# Mutating a minibinder against a Mycena MYND-type domain protein

The starting design is a 90-residue helical minibinder set against a largely helical surface of its target, a MYND-type domain-containing protein from Mycena.

Target sequence: MPATHHPLATHLAERLRLTDENDSPLGTEDAAAFAEEFRTIYATMAEHEHRIDIVIASFASRFLPALVERYNSVPHVISPYATMMRALLDSGYFAKFMRGPWGSNLYRLQAERLAEVDVRGDTVNALDGMENAIVILVYLMVYSKHYHRNVMPPASETKTKLIPVLRSIQGIYARKLEKIHIPPGKIPSFDVRNMQAVFRNARDAELFLLDQLTIDKMLGAVGKMMPWVTCAGYDTGCWVKGKQKGRMSCGRCETQTYCSKEHQKLDWPVHKLSCFETVY

Starting design: MSSSSSFLSYKTIKKIIERIIKSNGMTPKEFFEKMDKAMALKSSLEAYEFLKKEFPNSEEKDLHSIFFNFFFYPPYEAQKLYKKLYKSFL

Backbone model:
């Protein structure tokens, strides 16, 4: 029996103006309102033990091409489109999309957006937006490592511009973090953790651009832990080890991989709710 | 929590943490102190190498799971999960 699309996925697509090609794109001024709405959806679903992954799958299967087209068309580091992209990066649907030609420009364009950030301006201080943007860049670097034939890298000129920007972001966030005192035994605030994430991921991106062998292996290893590589049977203890040849995918959606038919069958009662044919 | 993503449910992560604690002969307090230190490090490479050093008896899959869920998961959700686990163990 085919999965039923989630109404929140359609709602998100309409909110992002993806359902009418005549709508003008949203801009940076719309980012905070969208982010708050999206966080509310996440919190509500988690509180009621509802599966946000069904919403993500329902959205990604139908609207990922329109989302990427819009994101490719805007120069904004911070936007509702970046917020939605951030939520999709680790989905098997996004991985399927990136194996094809449709996502080929995502890495180059994200690098170009970040290379043009004025580090003396307001954008660099917008914590949530900067975290989204930098993590998107790092994920796209990982995708470029694994799907190198389909993911266009940025030009050398863009890399040359981007490295100083990443270093400036690191300096700015290092100074912000130096001013914060965390009492012993206390969990740092969300803002402190986000600042740490911006700092850490900006350095990861810099090291990747510099062809540092150790960070390249690290980003490659993280990619090997993505859902498109590992067996999707959860709580089974299955982990991808050794036998990559002969792995199978769900024949309907091609977004889940399994090490055996047995694990695919065990996962089906859960996967069937998020198994959608894709438009790509 | 989710069967179609790399991010694991609260129950699954809790079992992984219990396994790490047991395998390395540490207390829950020691585990979370090391995680807090890792999250403050200046690169993901340093953080991951720190976790390997501090949890030497753990299988790679377990280290990758806690690393992925706390360093790459959306920061609001990762911190909610971390706080819930912290309170459950301490």
């Amino acid at each position: 029996m085919p999965a039923t699309h989630h109404p929140l996925a359609t709602h998100l697509a309409e909110r992002l103006r993806l359902t009418d090609e005549n709508d003008s794109p949203l801009g940076t001024e719309d980012a905070a309102a969208f982010a708050e709405e999206f966080r509310t959806i996440y919190a509500t679903m988690a509180e009621h033990e509802h599966r946000i992954d069904i919403v993500i799958a329902s959205f990604a299967s139908r609207f990922l091409p329109a989302l990427v087209e819009r994101y490719n068309s805007v120069p904004h580091v911070i936007s509702p489109y970046a917020t939605m992209m951030r939520a999709l990066l680790d989905s098997g649907y996004f991985a399927k999309f990136m194996r094809g030609p449709w996502g080929s420009n995502l890495y180059r364009l994200q690098a170009e957006r970040l290379a043009e950030v004025d580090v003396r301006g307001d954008t660099v201080n917008a914590l949530d937006g900067m975290e989204n943007a930098i993590v998107i860049l790092v994920y796209l670097m990982v995708y470029s490592k694994h799907y190198h034939r389909n993911v266009m890298p940025p030009a050398s000129e863009t890399k040359t511009k981007l490295i100083p920007v990443l270093r400036s972001i690191q300096g700015i966030y290092a100074r912000k973090l130096e001013k914060i005192h965390i009492p012993p035994g206390k969990i740092p605030s969300f803002d402190v953790r986000n600042m740490q994430a911006v700092f850490r991921n900006a350095r990861d991106a810099e090291l990747f651009l510099l062809d540092q062998l150790t960070i390249d292996k690290m980003l490659g290893a993280v990619g090997k832990m993505m859902p498109w590589v590992t067996c999707a049977g959860y709580d089974t203890g299955c982990w991808v080890k050794g036998k990559q040849k002969g792995r199978m995918s769900c024949g309907r959606c091609e977004t889940q991989t399994y090490c055996s038919k047995e694990h695919q069958k065990l996962d089906w009662p859960v996967h069937k709710l998020s198994c959608f044919e894709t438009v790509y | 929590m989710s069967s179609s993503s790399s991010f694991l449910s609260y129950k699954t992560i809790k079992k992984i943490i219990e396994r790490i604690i047991k395998s390395n002969g540490m207390t829950p307090k020691e585990f979370f102190e090391k995680m807090d230190k890792a999250m403050a490090l200046k690169s993901s490479l340093e953080a991951y190498e720190f976790l390997k050093k501090e949890f030497p008896n753990s299988e790679e899959k377990d280290l990758h799971s806690i690393f992925f869920n706390f360093f790459f998961y959306p920061p609001y959700e990762a911190q909610k999960l971390y706080k819930k686990l912290y309170k459950s163990f301490l």

The binder's third and fourth helices meet a hydrophobic patch around target Met218 and Val222. Its second helix lies by target Arg193 and Arg200, and its fifth reaches target Ile187 and Phe190.

Every structure and outcome here reflects a computational model of the interface, not a laboratory measurement. Each variant is made from and compared with the working design, the best so far.

## Thr12Ser/Lys42Ala

Binder Thr12, in helix 1, has no steady target contact, while loop residue Lys42 rests on target Phe199. How does this variant compare with the working design in predicted affinity?

Prediction: It falls short. The binder shifts, Ala42 still meets Phe199, and Ser12 grazes target Asp235. Alanine may cover the ring less well than lysine's long chain, but either mutation could be responsible.

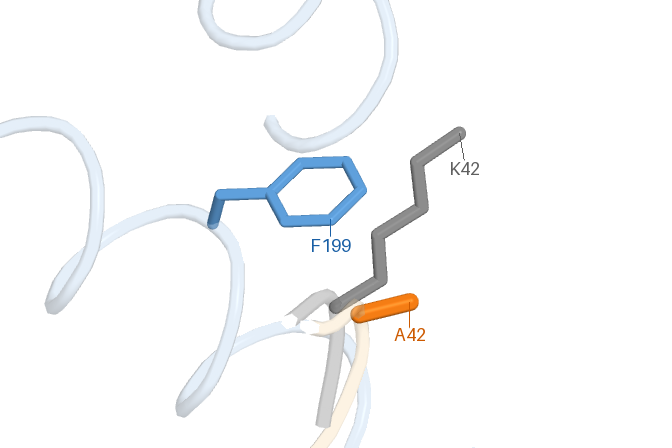
Lys42Ala beside target Phe199, with the old side chain gray, the new one orange and the target blue. Here and below, any dashes link polar atoms that lie close in one sampled model; the text counts only contacts that most of the models share.

## Phe71Tyr/Phe72Met

In binder helix 4, Phe71 lies against target Arg200, and Phe72 against target Tyr139 and Val222. Does this pair of mutations weaken modelled binding?

Prediction: Yes, greatly. No reliable pose emerges. The added hydroxyl or the lost ring may disturb the packing, though their effects cannot be separated.

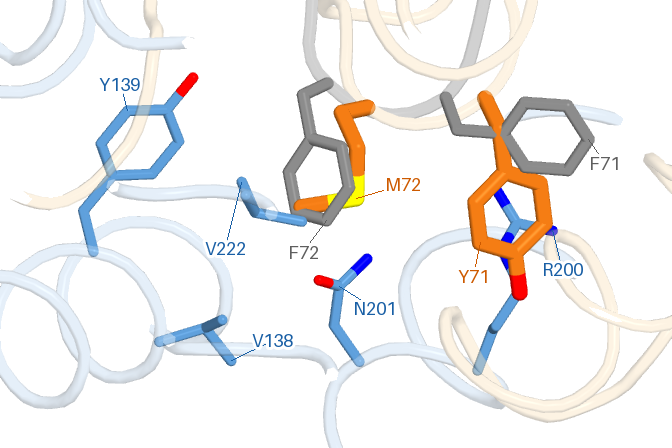
Phe71Tyr/Phe72Met overlaid on the working design's pose, with target Tyr139, Arg200 and Val222.

## Ser44Leu

Binder Ser44, in helix 3, hydrogen-bonds to target Asp204 through both side chain and backbone, and touches target Arg200 and Met218. Might this variant be expected to bind more poorly?

Prediction: Yes, far poorer binding is expected, and the binder's placement becomes uncertain. Leucine lacks the hydroxyl and is probably too bulky for this close approach.

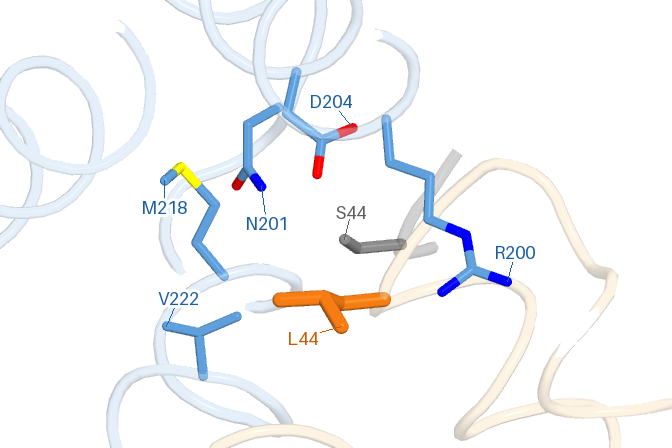
Ser44Leu among target Arg200, Asp204 and Met218.

## Ala40Thr

Binder Ala40, in helix 2, only brushes target Gln196. Is the mutation predicted to be affinity-enhancing, affinity-reducing or affinity-neutral?

Prediction: Strongly affinity-reducing, with no dependable pose. So faint a contact does not explain this, although threonine's branched side chain may suit the helix less well.

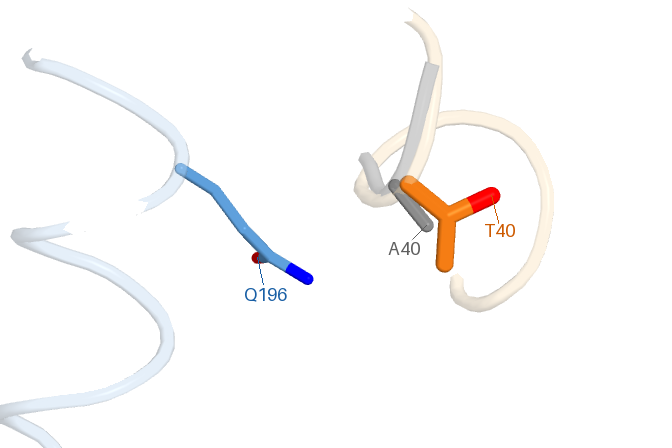
Ala40Thr next to target Gln196.

## Ala40Asn/Phe68Trp

Binder Ala40 skims target Gln196, while Phe68, in helix 4, nestles against target Val222 and Met226. Do these mutations favor or disfavor the computed complex?

Prediction: They heavily disfavor it, leaving the pose unresolved. Tryptophan may crowd the hydrophobic patch, and asparagine, like threonine, forms helices less readily than alanine. Either could account for the loss.

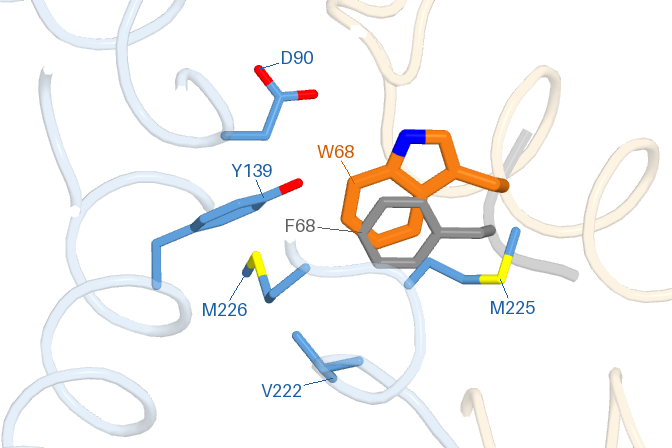
Phe68Trp with target Val222, Met225 and Met226.

## Asp36Tyr/Lys42Met

Binder Asp36, in helix 2, forms a salt bridge with target Arg193, and Lys42 leans on target Phe199. Is this variant predicted to be a stronger binder?

Prediction: No, it should be much weaker, and its new contacts cannot be assigned. Losing the salt bridge is a plausible cause, but the mutation at position 42 may also matter.

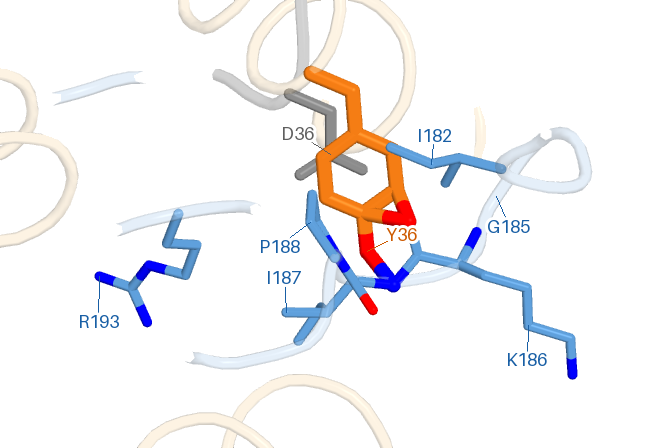
Asp36Tyr near target Ile187, Pro188 and Arg193.

## Phe71Gln

Binder Phe71, whose ring meets target Arg200, now changes alone. How does the variant's expected affinity compare with the working design's?

Prediction: It falls far short, with no trustworthy placement. A polar amide probably cannot replace the broad, flat surface that a ring offers arginine.

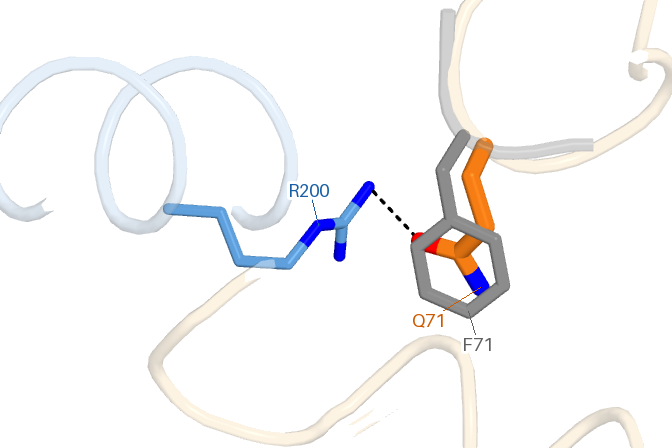
Phe71Gln beside target Arg200.

## Phe71Leu

The same binder ring against target Arg200 becomes an aliphatic side chain. Does this weaken predicted binding?

Prediction: Yes, severely, and the pose is again uncertain. Together with the glutamine result, this suggests that the site needs phenylalanine's shape or aromatic character, beyond simple hydrophobicity.

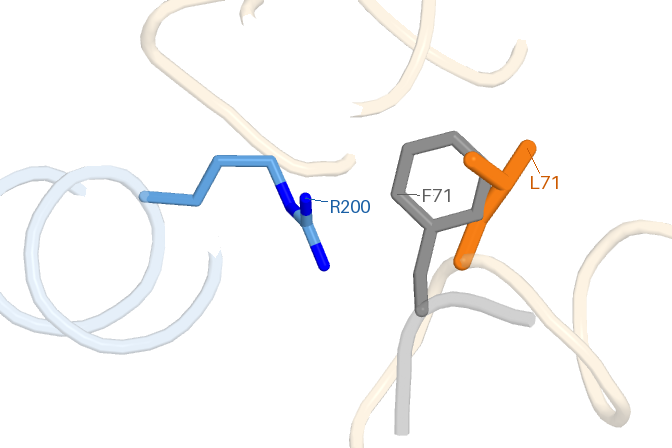
Phe71Leu beside target Arg200.

## Ser3Trp/Ser44Arg

Binder Ser3, in the N-terminal loop, lightly touches target Asp53 and Ala232, while Ser44 hydrogen-bonds to target Asp204. Might poorer binding be expected?

Prediction: Yes, it should be far poorer, and no clear pose forms. Arginine could in principle pair with Asp204 but, like leucine, may be too large here. The tryptophan's share is unknown.

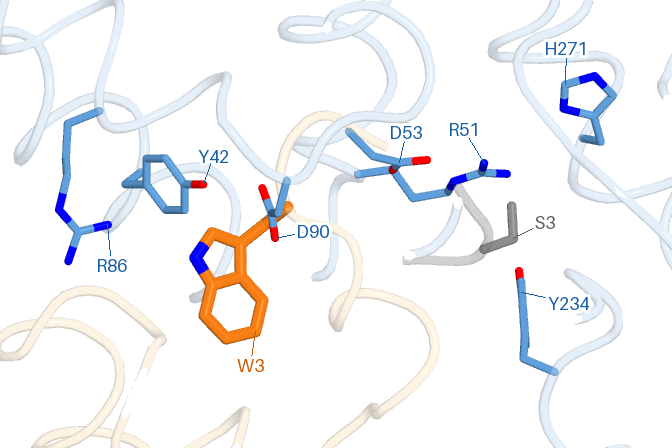
Ser3Trp overlaid on the working design's pose, with target Asp53, Tyr234 and His271.

## Ser43Asn/Glu77Arg

Binder loop residue Ser43 touches target Arg203, and Glu77, in helix 5, touches target Tyr42. Is this pair expected to enhance affinity, reduce it or be neutral?

Prediction: Roughly affinity-neutral, so the pair is not kept. In a shifted pose, Asn43 retains the Arg203 contact, while Arg77 trades Tyr42 for a salt bridge with target Asp53. Gain and loss may cancel.

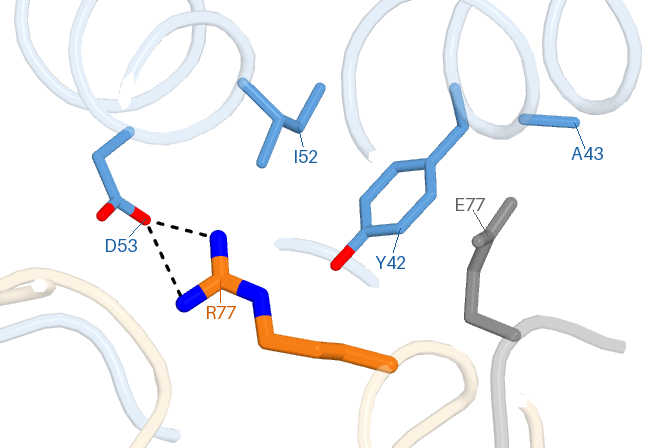
Glu77Arg with target Tyr42 and Asp53.

## Tyr76Lys

Binder Tyr76, in helix 5, rests against target Arg39 and Phe190. Does lysine favor or disfavor modelled complex formation?

Prediction: Neither appreciably, and the working design stands. Lys76 keeps the Phe190 contact but sits near the similarly charged Arg39. As the pose shifts, binder Glu60 forms a salt bridge with target Lys224, binder Phe67 meets target Ala221, and binder Leu45 moves from target Thr214 to Leu213. These adjustments may offset any repulsion.

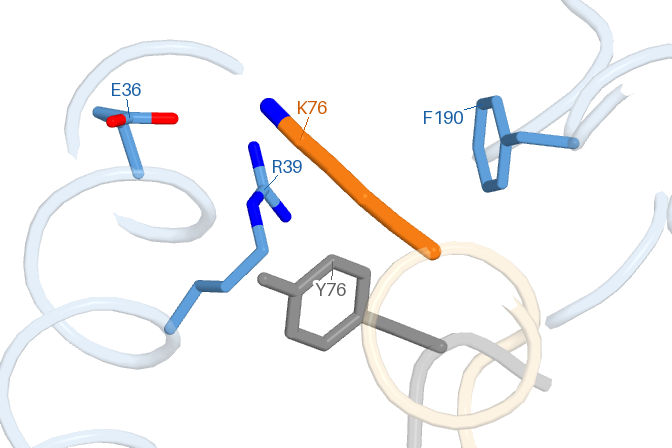
Tyr76Lys with target Glu36, Arg39 and Phe190.

## Tyr76Glu

Binder Tyr76, against target Arg39 and Phe190, now gives way to a negative charge. Is this variant expected to bind more strongly?

Prediction: No, it should bind about as well, and it is not kept. The pose shifts, and Glu76 touches Phe190 without pairing with Arg39. Binder Ser2 gains a hydrogen bond to the backbone of target Ala232. Since either charge is tolerated, a carbon chain against Phe190 may suffice.

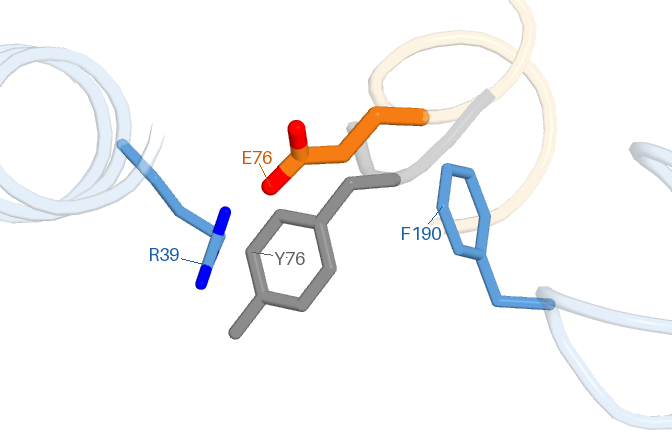
Tyr76Glu with target Arg39 and Phe190.

## Phe72Ile/Gln79Lys

Binder Phe72 contacts target Tyr139 and Val222, while Gln79, in helix 5, contacts target Phe190 and Arg193. How does this variant's computed affinity compare with the working design's?

Prediction: It falls far below, with no settled pose. Both variants that remove the Phe72 ring fare badly, but neither isolates that change. Here, lysine might also repel Arg193.

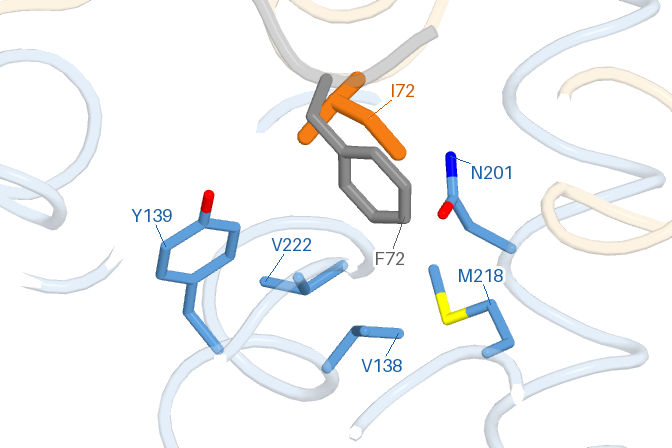
Phe72Ile among target Tyr139, Met218 and Val222.

## Tyr73Arg

Binder Tyr73, in the loop between helices 4 and 5, makes only glancing contact with target Arg86. Does arginine weaken predicted binding?

Prediction: No, it should strengthen it greatly, and this variant becomes the working design. Arg73 likewise only grazes Arg86. Elsewhere, binder Ser3 settles against target Gln256 and His271, with a backbone hydrogen bond to Gln256. The local contacts do not explain the gain, which may arise indirectly through the loop's conformation.

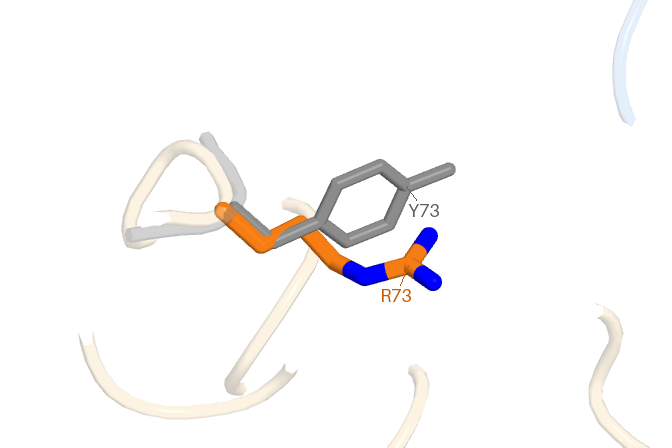
Tyr73Arg, with no target residue near enough to be drawn.

## Ser2Lys/Pro75Thr

In the working design, now carrying Arg73, Ser2 in the N-terminal loop hydrogen-bonds to target Asp53. Binder Pro75, in helix 5, sits against target Glu131, Phe190 and Asn194. Might this variant be expected to bind more poorly?

Prediction: No, it should bind better, and both mutations are kept. Thr75 hydrogen-bonds to Glu131 and contacts target Phe190, Arg193 and Asn194. Lys2 only brushes target Tyr234 and Asp235, while binder Ser3 leaves target Gln256 and His271 to take over the Asp53 bond. Binder Phe72 gains a backbone hydrogen bond to target Arg86. Threonine's hydroxyl plausibly suits the carboxylate better than proline's ring does, but neither mutation is tested alone.

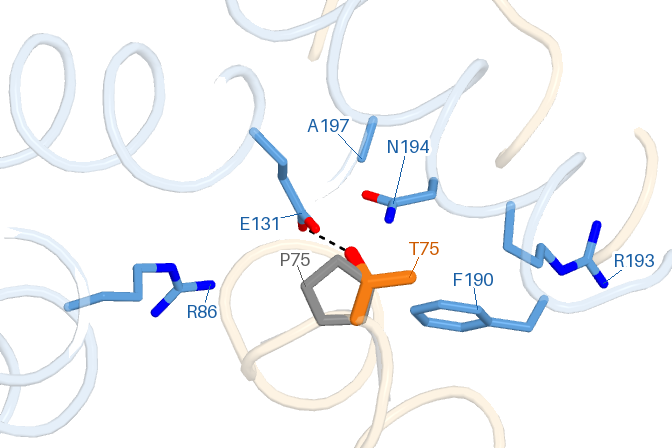
Pro75Thr with target Glu131, Phe190, Arg193 and Asn194.

## What this target wants from a binder

The best design overall carries Ser2Lys/Tyr73Arg/Pro75Thr. It has a confidently modelled interface and is predicted to bind far better than the starting design.

Final design: MKSSSSFLSYKTIKKIIERIIKSNGMTPKEFFEKMDKAMALKSSLEAYEFLKKEFPNSEEKDLHSIFFNFFFRPTYEAQKLYKKLYKSFL

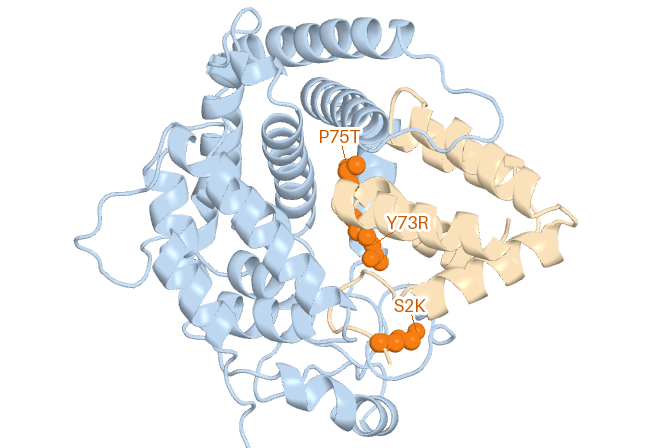
The whole final complex, with the target pale blue, the binder pale orange and the mutated side chains as orange spheres.

The predictions favor a hydrophobic center, with binder Leu45, Phe67 and Phe68 covering the patch around target Met218 and Val222. Single mutations give the clearest support for keeping aromatic Phe71 against target Arg200, small, polar Ser44 at target Asp204, and alanine at binder position 40. Keeping binder Phe68, Phe72, Lys42 and the Asp36 salt bridge to target Arg193 also looks prudent, though that evidence comes from paired mutations.

Around this center, the predictions favor arginine at binder position 73, and a hydrogen-bonding threonine at 75 together with lysine at 2. Position 76 accepts either charge, and 77 appears tolerant too. They disfavor bulk at 44, threonine at 40 and loss of the ring at 71.